# Substitutions in a minibinder against a Holdemanella GGDEF domain-containing protein

The target is a GGDEF domain-containing protein from Holdemanella.

Target sequence: MTGISNRRSREKMIERVLNNKVSGMMCLVDCDKFKSINDTYGYMAVDEVIVAIAHTLQKSCRDKDVAMRLGGDEFALFIPGVTERKCANAFFKRLFENLKQIQIESIKDHPIIMSLGLAFMMEKKN

Starting binder sequence: MKIDEKEFKLEDVTALLFIHPGKGIFILVLKENGKYFLILAKGNEFVFEEAESEEEVEKKIKEFLQ

A model of the two together, with the target as the first chain:
């Protein structure tokens, strides 16, 4: 039921961000540091990690937040209303709470490492 | 910069997210304007730190994880 509504809401929010109609934090997640996981545990383990991260990112988003997969191992998030670093603490706390729940048996002794690019977007009037 | 014996390069206005679910460790290091902001978590501990260099970041992480 909510899947269609979330997709429409996501597309509308992306348009508003691109047209400078909403303030918030854009976060680009890059899972480019999974070579060691692939070398140690194989591609299927890497795929499990990417799926787990995708679910965790989505679970950490509230109704107005947007999470989308850009392709491959990259994700984009937009968190409306978060216009500076201090305001992002609530989101990262939610993300941490959800990351603690990840259970991937095949790599339980291996860290997961990601790069995040952050940009704080301000609505332009006129 | 080394975290858990692994080396990383951190660009300005980027964050490194290090997660070890088996050890219950969550580390975020954000570099902004030559300064570093850290979120360090293990178990029920949750700490915000600041640092002025990668050496200080490494030291704070090492001390936190001990």
């Amino acid at each position: 039921m909510t899947g269609i509504s979330n997709r429409r809401s996501r597309e509308k929010m992306i348009e508003r961000v691109l047209n400078n109609k909403v303030s918030g934090m854009m976060c680009l997640v890059d899972c480019d540091k999974f070579k060691s996981i692939n070398d140690t545990y194989g591609y299927m383990a890497v795929d499990e990690v990417i799926v787990a991260i995708a679910h965790t990112l989505q679970k950490s988003c509230r109704d107005k937040d947007v999470a989308m997969r850009l392709g491959g191992d990259e994700f984009a998030l937009f968190i409306p209303g978060v216009t500076e670093r201090k305001c992002a603490n609530a989101f990262f706390k939610r993300l941490f709470e959800n990351l603690k729940q990840i259970q991937i048996e095949s790599i339980k002794d291996h860290p997961i490492i990601m790069s995040l690019g952050l940009a704080f977007m301000m609505e332009k009037k006129n | 910069m080394k975290i858990d014996e692994k080396e990383f390069k951190l660009e300005d206005v980027t964050a490194l997210l290090f997660i070890h679910p088996g050890k219950g460790i969550f580390i975020l290091v954000l570099k902004e304007n030559g300064k570093y902001f850290l979120i360090l978590a293990k178990g029920n501990e949750f700490v915000f730190e600041e640092a002025e260099s990668e050496e200080e970041v490494e030291k704070k992480i090492k001390e936190f994880l001990q």

All structures and binding effects described here are computed, and none has been measured.

## 1. L17N/A41M

L17N/A41M is predicted to weaken binding sharply relative to the parent, here the starting design, and yields no reliable complex. Binder L17, on strand 3, makes a backbone hydrogen bond with target M114 and packs against M114 and L116, while binder A41 rests on target F96. A polar asparagine may suit that greasy surface poorly, or methionine may crowd F96.

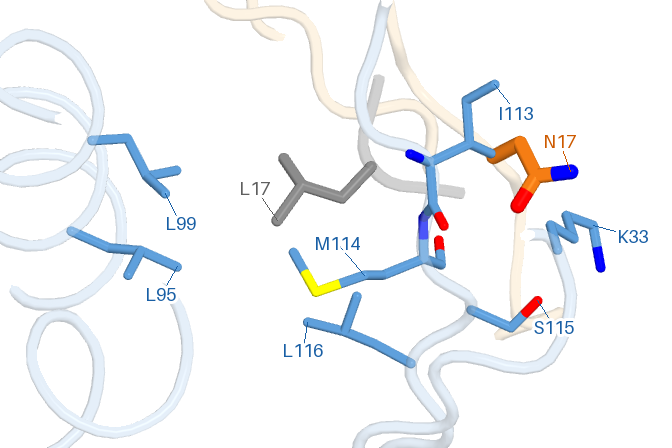
L17N overlaid on the parent's pose near target M114 and L116, with the old side chain gray, the new one orange and target residues blue. Dashes in these pictures mark polar contacts in a single prediction; the text goes by what most predictions agree on, which may be fewer bonds.

## 2. F18V/E32H/A41L

F18V/E32H/A41L is a far poorer predicted binder, with no dependable pose. In the parent, F18 covers target P111 and I113, and E32 forms a salt bridge with target R85. The mutant shrinks the ring to a valine, removes the negative charge and again puts bulk beside target F96. Any of these could be responsible.

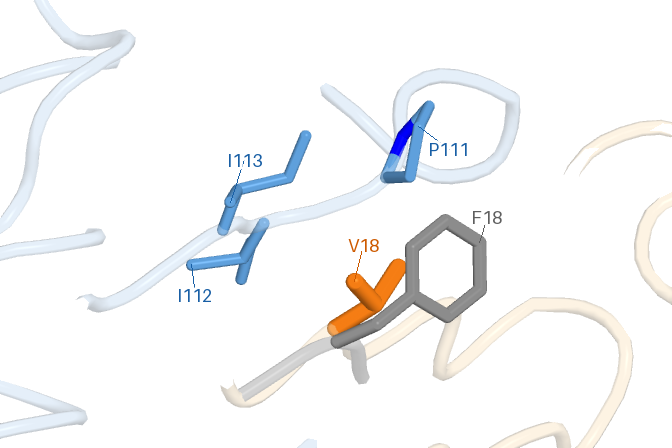
F18V with target P111, I112 and I113.

## 3. V13H/F18Y/A41G

With V13H/F18Y/A41G, the modelled interaction gets stronger. Binder V13 only grazes the target, whereas H13 makes a backbone hydrogen bond with target L118, extending the pairing of strand 3. Y18 keeps an aromatic ring on target P111 and I113, and G41 hardly reaches target F96. Elsewhere, binder E50 gains a salt bridge with target R85. The longer pairing may help, though no substitution is tested alone. This mutant becomes the parent.

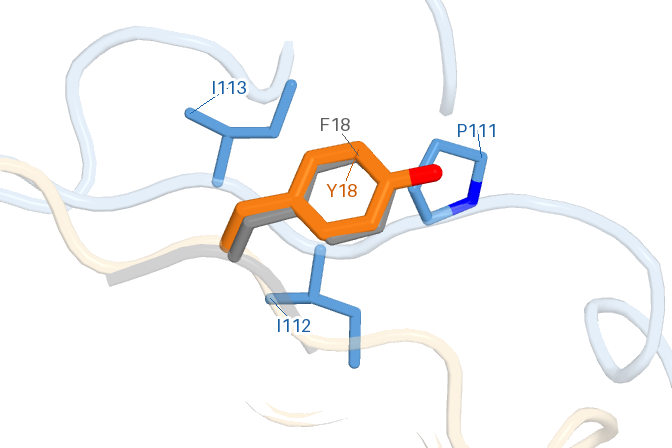
F18Y beside target P111, I112 and I113.

## 4. I19W/P21M

I19W/P21M is predicted to strengthen binding. Binder I19 packs on target L99; the broader W19 also lies against K100 and I112 and keeps the backbone hydrogen bond to I112. In the following loop, P21 touches target I102 and I112, while the longer, flexible M21 spreads across I102, Q103, I104 and K108.

Covering more of this largely nonpolar patch plausibly outweighs the packing lost between binder L17 and target L116, and between binder H20 and target H110. Both substitutions are carried forward.

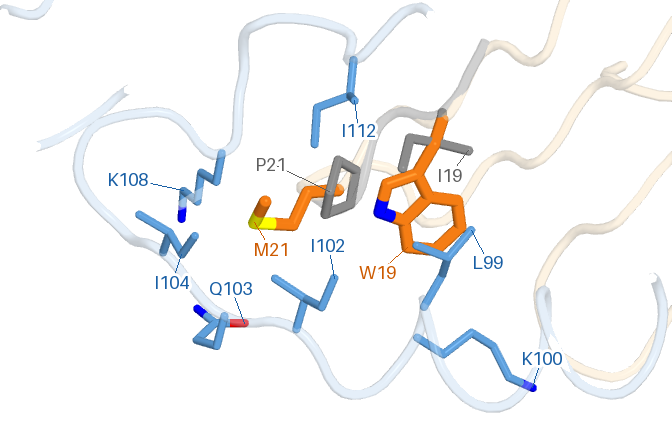
I19W/P21M among target L99, K100, I102, I104, K108 and I112.

## 5. Y18K/F26I/E32K

Predicted binding is greatly reduced by Y18K/F26I/E32K. Binder K18 still packs on target P111 and adds I113. I26 keeps target F96 and L99 but trades L95 for K100, and K32 packs on target F120, which E32 only brushed. Binder L28 and I39 also gain contact with target F96.

These contacts do not explain the decline. Losing two aromatic rings, or placing a positive charge near target R85, may be costly.

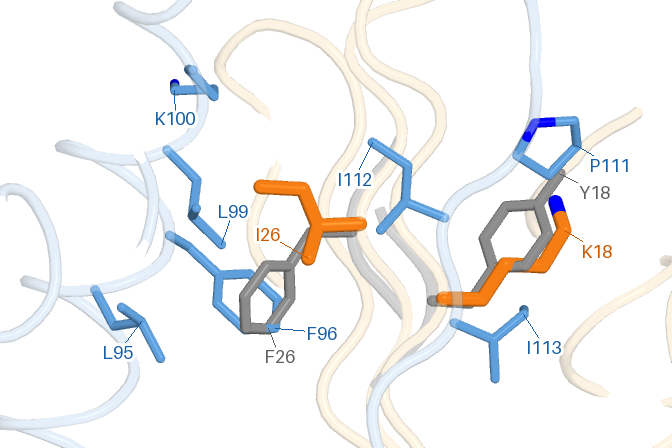
F26I and Y18K with target L95, F96, L99, K100, P111 and I113.

## 6. G22A/F37W

G22A/F37W leaves predicted binding essentially unchanged. Binder A22 keeps glycine's backbone hydrogen bond to target K108 and adds packing on K108 and D109, while W37 lies on target R85 as F37 did. Binder E32 regains its salt bridge with R85, but H13 loses its hydrogen bond to target L118. Gains and losses may cancel, and the parent is kept.

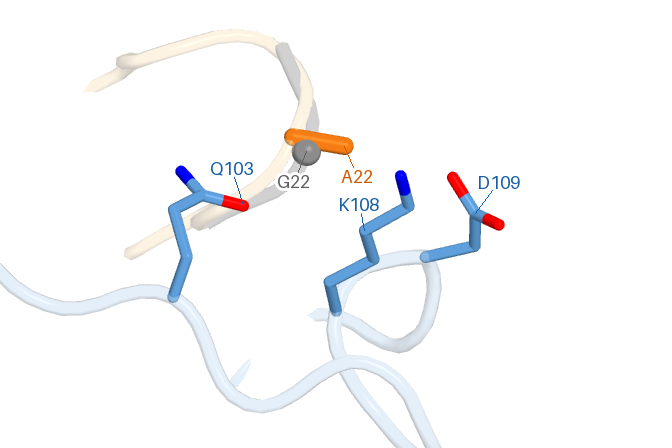
G22A near target Q103, K108 and D109.

## 7. H13R/L17R

H13R/L17R is much less likely to bind, by the model, which cannot place it confidently. Both positions lie on the binder's pairing strand, where H13 bonds to the backbone of target L118 and L17 to that of M114. Arginine could in principle make those bonds too, so the likelier problem is a long, charged side chain, particularly where L17 packs on M114.

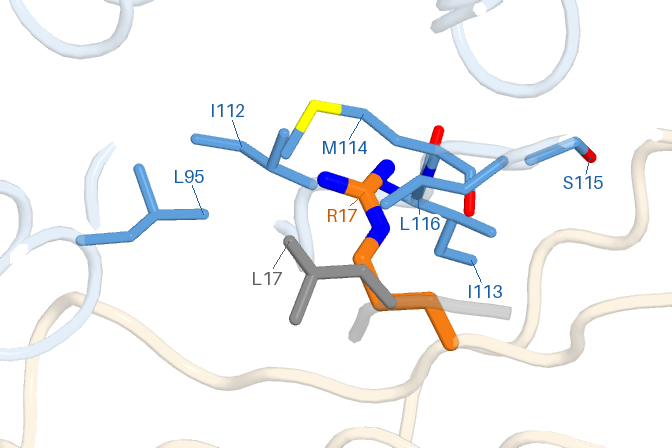
L17R overlaid on the parent's pose near target L95, M114 and L116.

## 8. T14L/N44Y/F48N

T14L/N44Y/F48N is about as good a predicted binder as the parent. Binder N48 replaces phenylalanine's packing on target N89 with a hydrogen bond, a reasonable exchange beside a polar residue. Positions 14 and 44 have little target contact before or after.

Elsewhere, binder L17 and F26 gain packing, and E32 replaces E50 as the partner of target R85, while H13 and L30 lose their contacts with target L118. The parent stays.

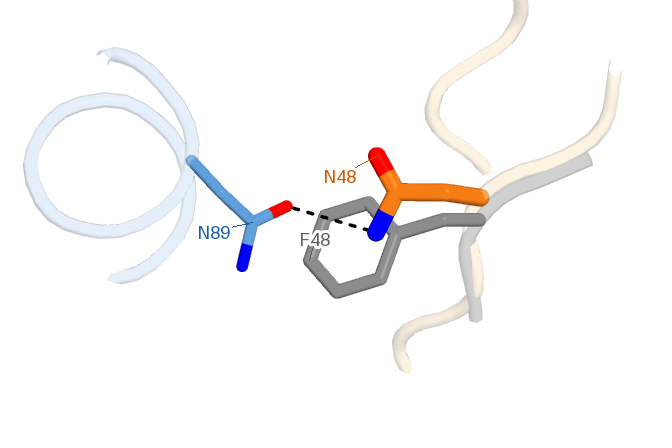
F48N next to target N89.

## 9. D4M/M21D

D4M/M21D makes the modelled interaction far weaker, and no trustworthy pose remains. Binder D4 only skims target P111, but M21 lies across target I102, Q103, I104 and K108. A short, charged aspartate is a poor match for the two isoleucines, even with a lysine nearby, which makes M21D the likelier cause.

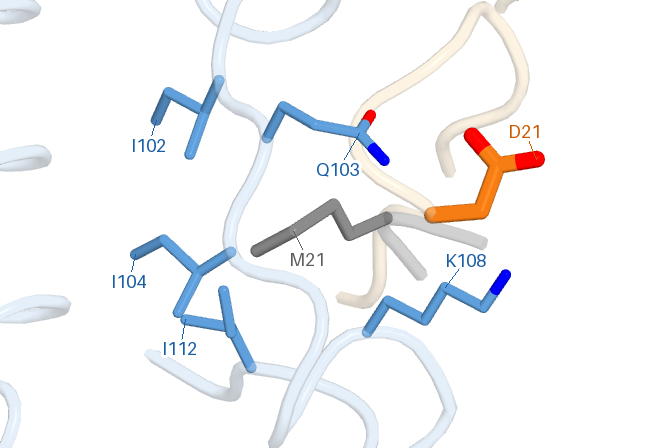
M21D overlaid on the parent's pose among target I102, Q103, I104 and K108.

## 10. F8K/L28Q

F8K/L28Q is predicted to weaken binding severely, leaving the binder's placement uncertain. In the parent, F8 on strand 2 packs on target I113, and L28 on strand 4 packs on target F92. Both substitutions bring polar groups to nonpolar partners that cannot repay the cost of shedding water. They might also destabilize the binder's own sheet.

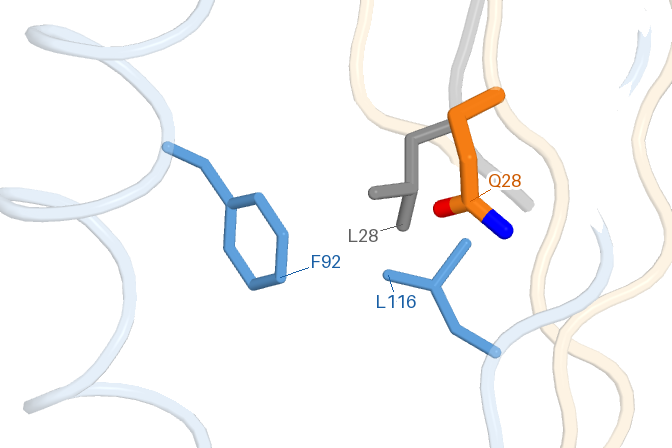
L28Q overlaid on the parent's pose beside target F92 and L116.

## 11. K6Y/L16F/E45Q

Predicted binding is unchanged, or nearly so, with K6Y/L16F/E45Q. Binder Y6 packs on target P111 and I113, which K6 scarcely reaches. However, F16 gives up leucine's packing on target K33 and I113, and Q45 stays at the fringe of target F96. The gain at position 6 may be offset at 16, and the parent is retained.

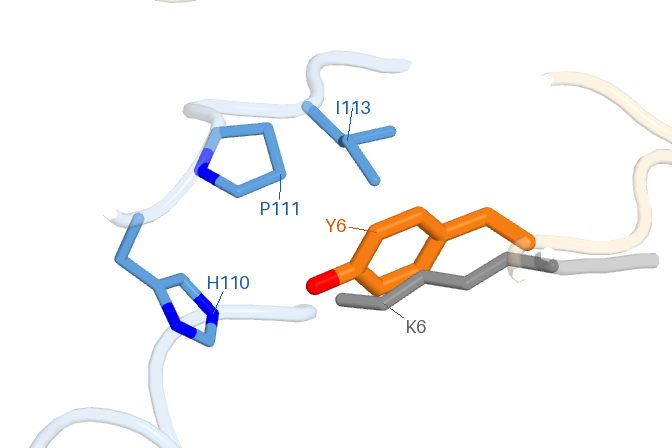
K6Y with target H110, P111 and I113.

## 12. Y18R/L28E

Y18R/L28E is a much poorer predicted binder and has no convincing pose. It puts charges where binder Y18 meets target P111 and binder L28 meets target F92. Valine, lysine and arginine at 18, and glutamine and glutamate at 28, all appear in mutants that fare badly. This suggests a preference for a ring at 18 and a nonpolar residue at 28, although other substitutions accompany each.

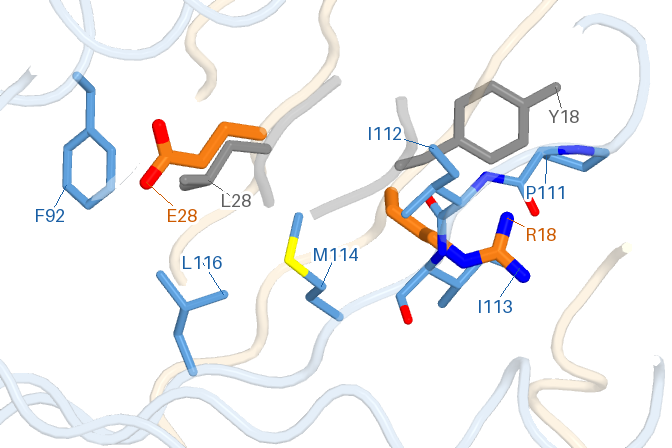
Y18R/L28E overlaid on the parent's pose near target F92, P111 and I113.

## 13. K6F/L16I/L30F

Predicted binding is improved by K6F/L16I/L30F. Binder F6 packs on target P111 and I113, where lysine made only glancing contact. I16 moves from leucine's partners, target K33 and I113, to S115. F30 keeps leucine's contacts with target R85 and L118 and also reaches F120.

Added aromatic packing at both ends of the interface is a plausible explanation. Since Y6 makes similar contacts in mutant 11 without a net gain, the combination may matter. This mutant is the new parent.

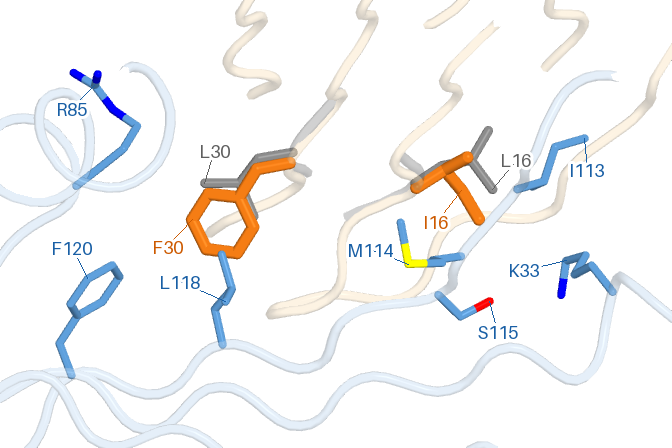
L30F and L16I with target K33, R85, I113, S115, L118 and F120.

## 14. L17A/G41D

L17A/G41D is less likely to bind, by the model. Binder A17 keeps the backbone hydrogen bond and packing with target M114, though with less nonpolar surface to offer. D41 forms a salt bridge with target K100, and binder F26 gains packing there. Meanwhile, binder G43 loses its backbone hydrogen bond to K100 and W19 loses contact with target F96. The salt bridge apparently fails to compensate for those losses or for the smaller residue at 17.

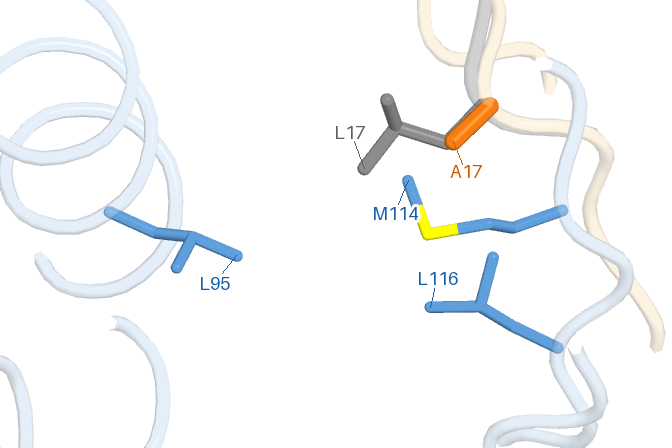
L17A near target L95, M114 and L116.

## 15. T14L/L28Y/F37Y

The modelled interaction gets much weaker with T14L/L28Y/F37Y, and the pose is unreliable. T14L is tolerated in mutant 8, and tryptophan at binder position 37, facing target R85, is tolerated in mutant 6. Suspicion therefore falls on L28Y: a bulky ring with a hydroxyl may not fit where leucine meets target F92.

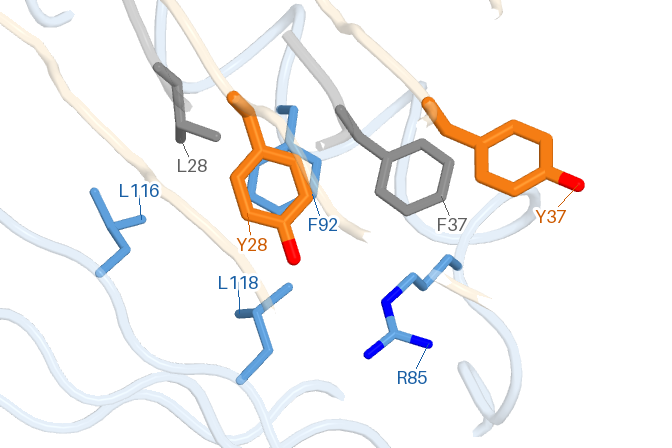
L28Y/F37Y overlaid on the parent's pose with target R85, F92, L116 and L118.

## 16. F30Y/K42Y

F30Y/K42Y has little effect on predicted binding. Binder Y30 keeps target R85 and L118 but loses F120, suggesting that this contact is not essential. Position 42 only brushes target F96 with either side chain. The parent is kept.

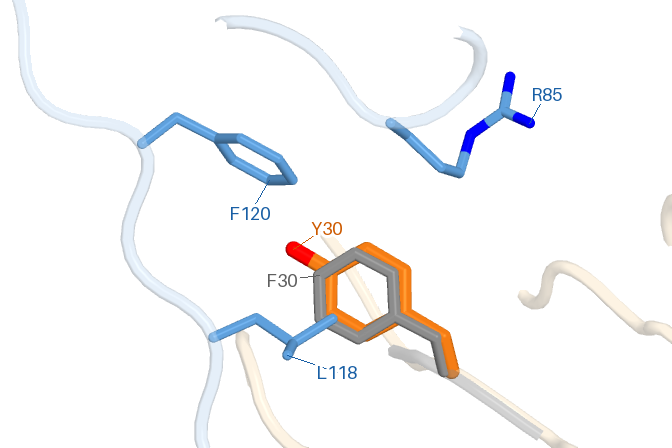
F30Y with target R85, L118 and F120.

## What the predictions favor

The best design is mutant 13, carrying K6F/V13H/L16I/F18Y/I19W/P21M/L30F/A41G. It is a far better predicted binder than the starting design, and its interface is modelled with confidence.

Final binder sequence: MKIDEFEFKLEDHTAILYWHMGKGIFILVFKENGKYFLILGKGNEFVFEEAESEEEVEKKIKEFLQ

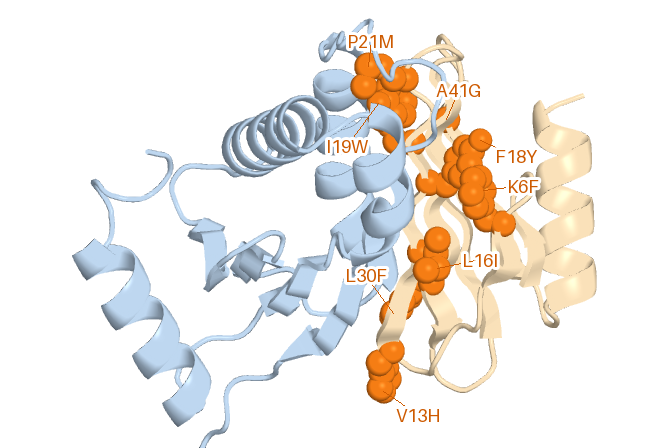
The final complex, with the target pale blue, the binder pale orange and side chains that differ from the start as orange spheres.

The predictions favor a binder that pairs backbone to backbone with the target's strand: binder positions 13, 15, 17 and 19 bond to target L118, L116, M114 and I112. Around this pairing they favor nonpolar packing, with leucine at 17 against target M114, aromatic rings at 6, 8 and 18 over target P111 and I113, and tryptophan at 19 with methionine at 21 along the target's F96 to I104 stretch.

Against the target's helix, the preferred designs keep binder F26 and F46 on F96, L28 and I39 on F92, and glycine at 41. Target R85 takes rings at binder positions 30 and 37, plus a nearby glutamate. Binder positions 14, 42, 44, 45 and 48 appear more tolerant.

Because the substitutions come in groups, the warnings are inferences: avoid polar or charged residues at binder positions 8, 17, 21 and 28, shrinking 17, removing the ring at 18, and adding bulk at 28 or 41.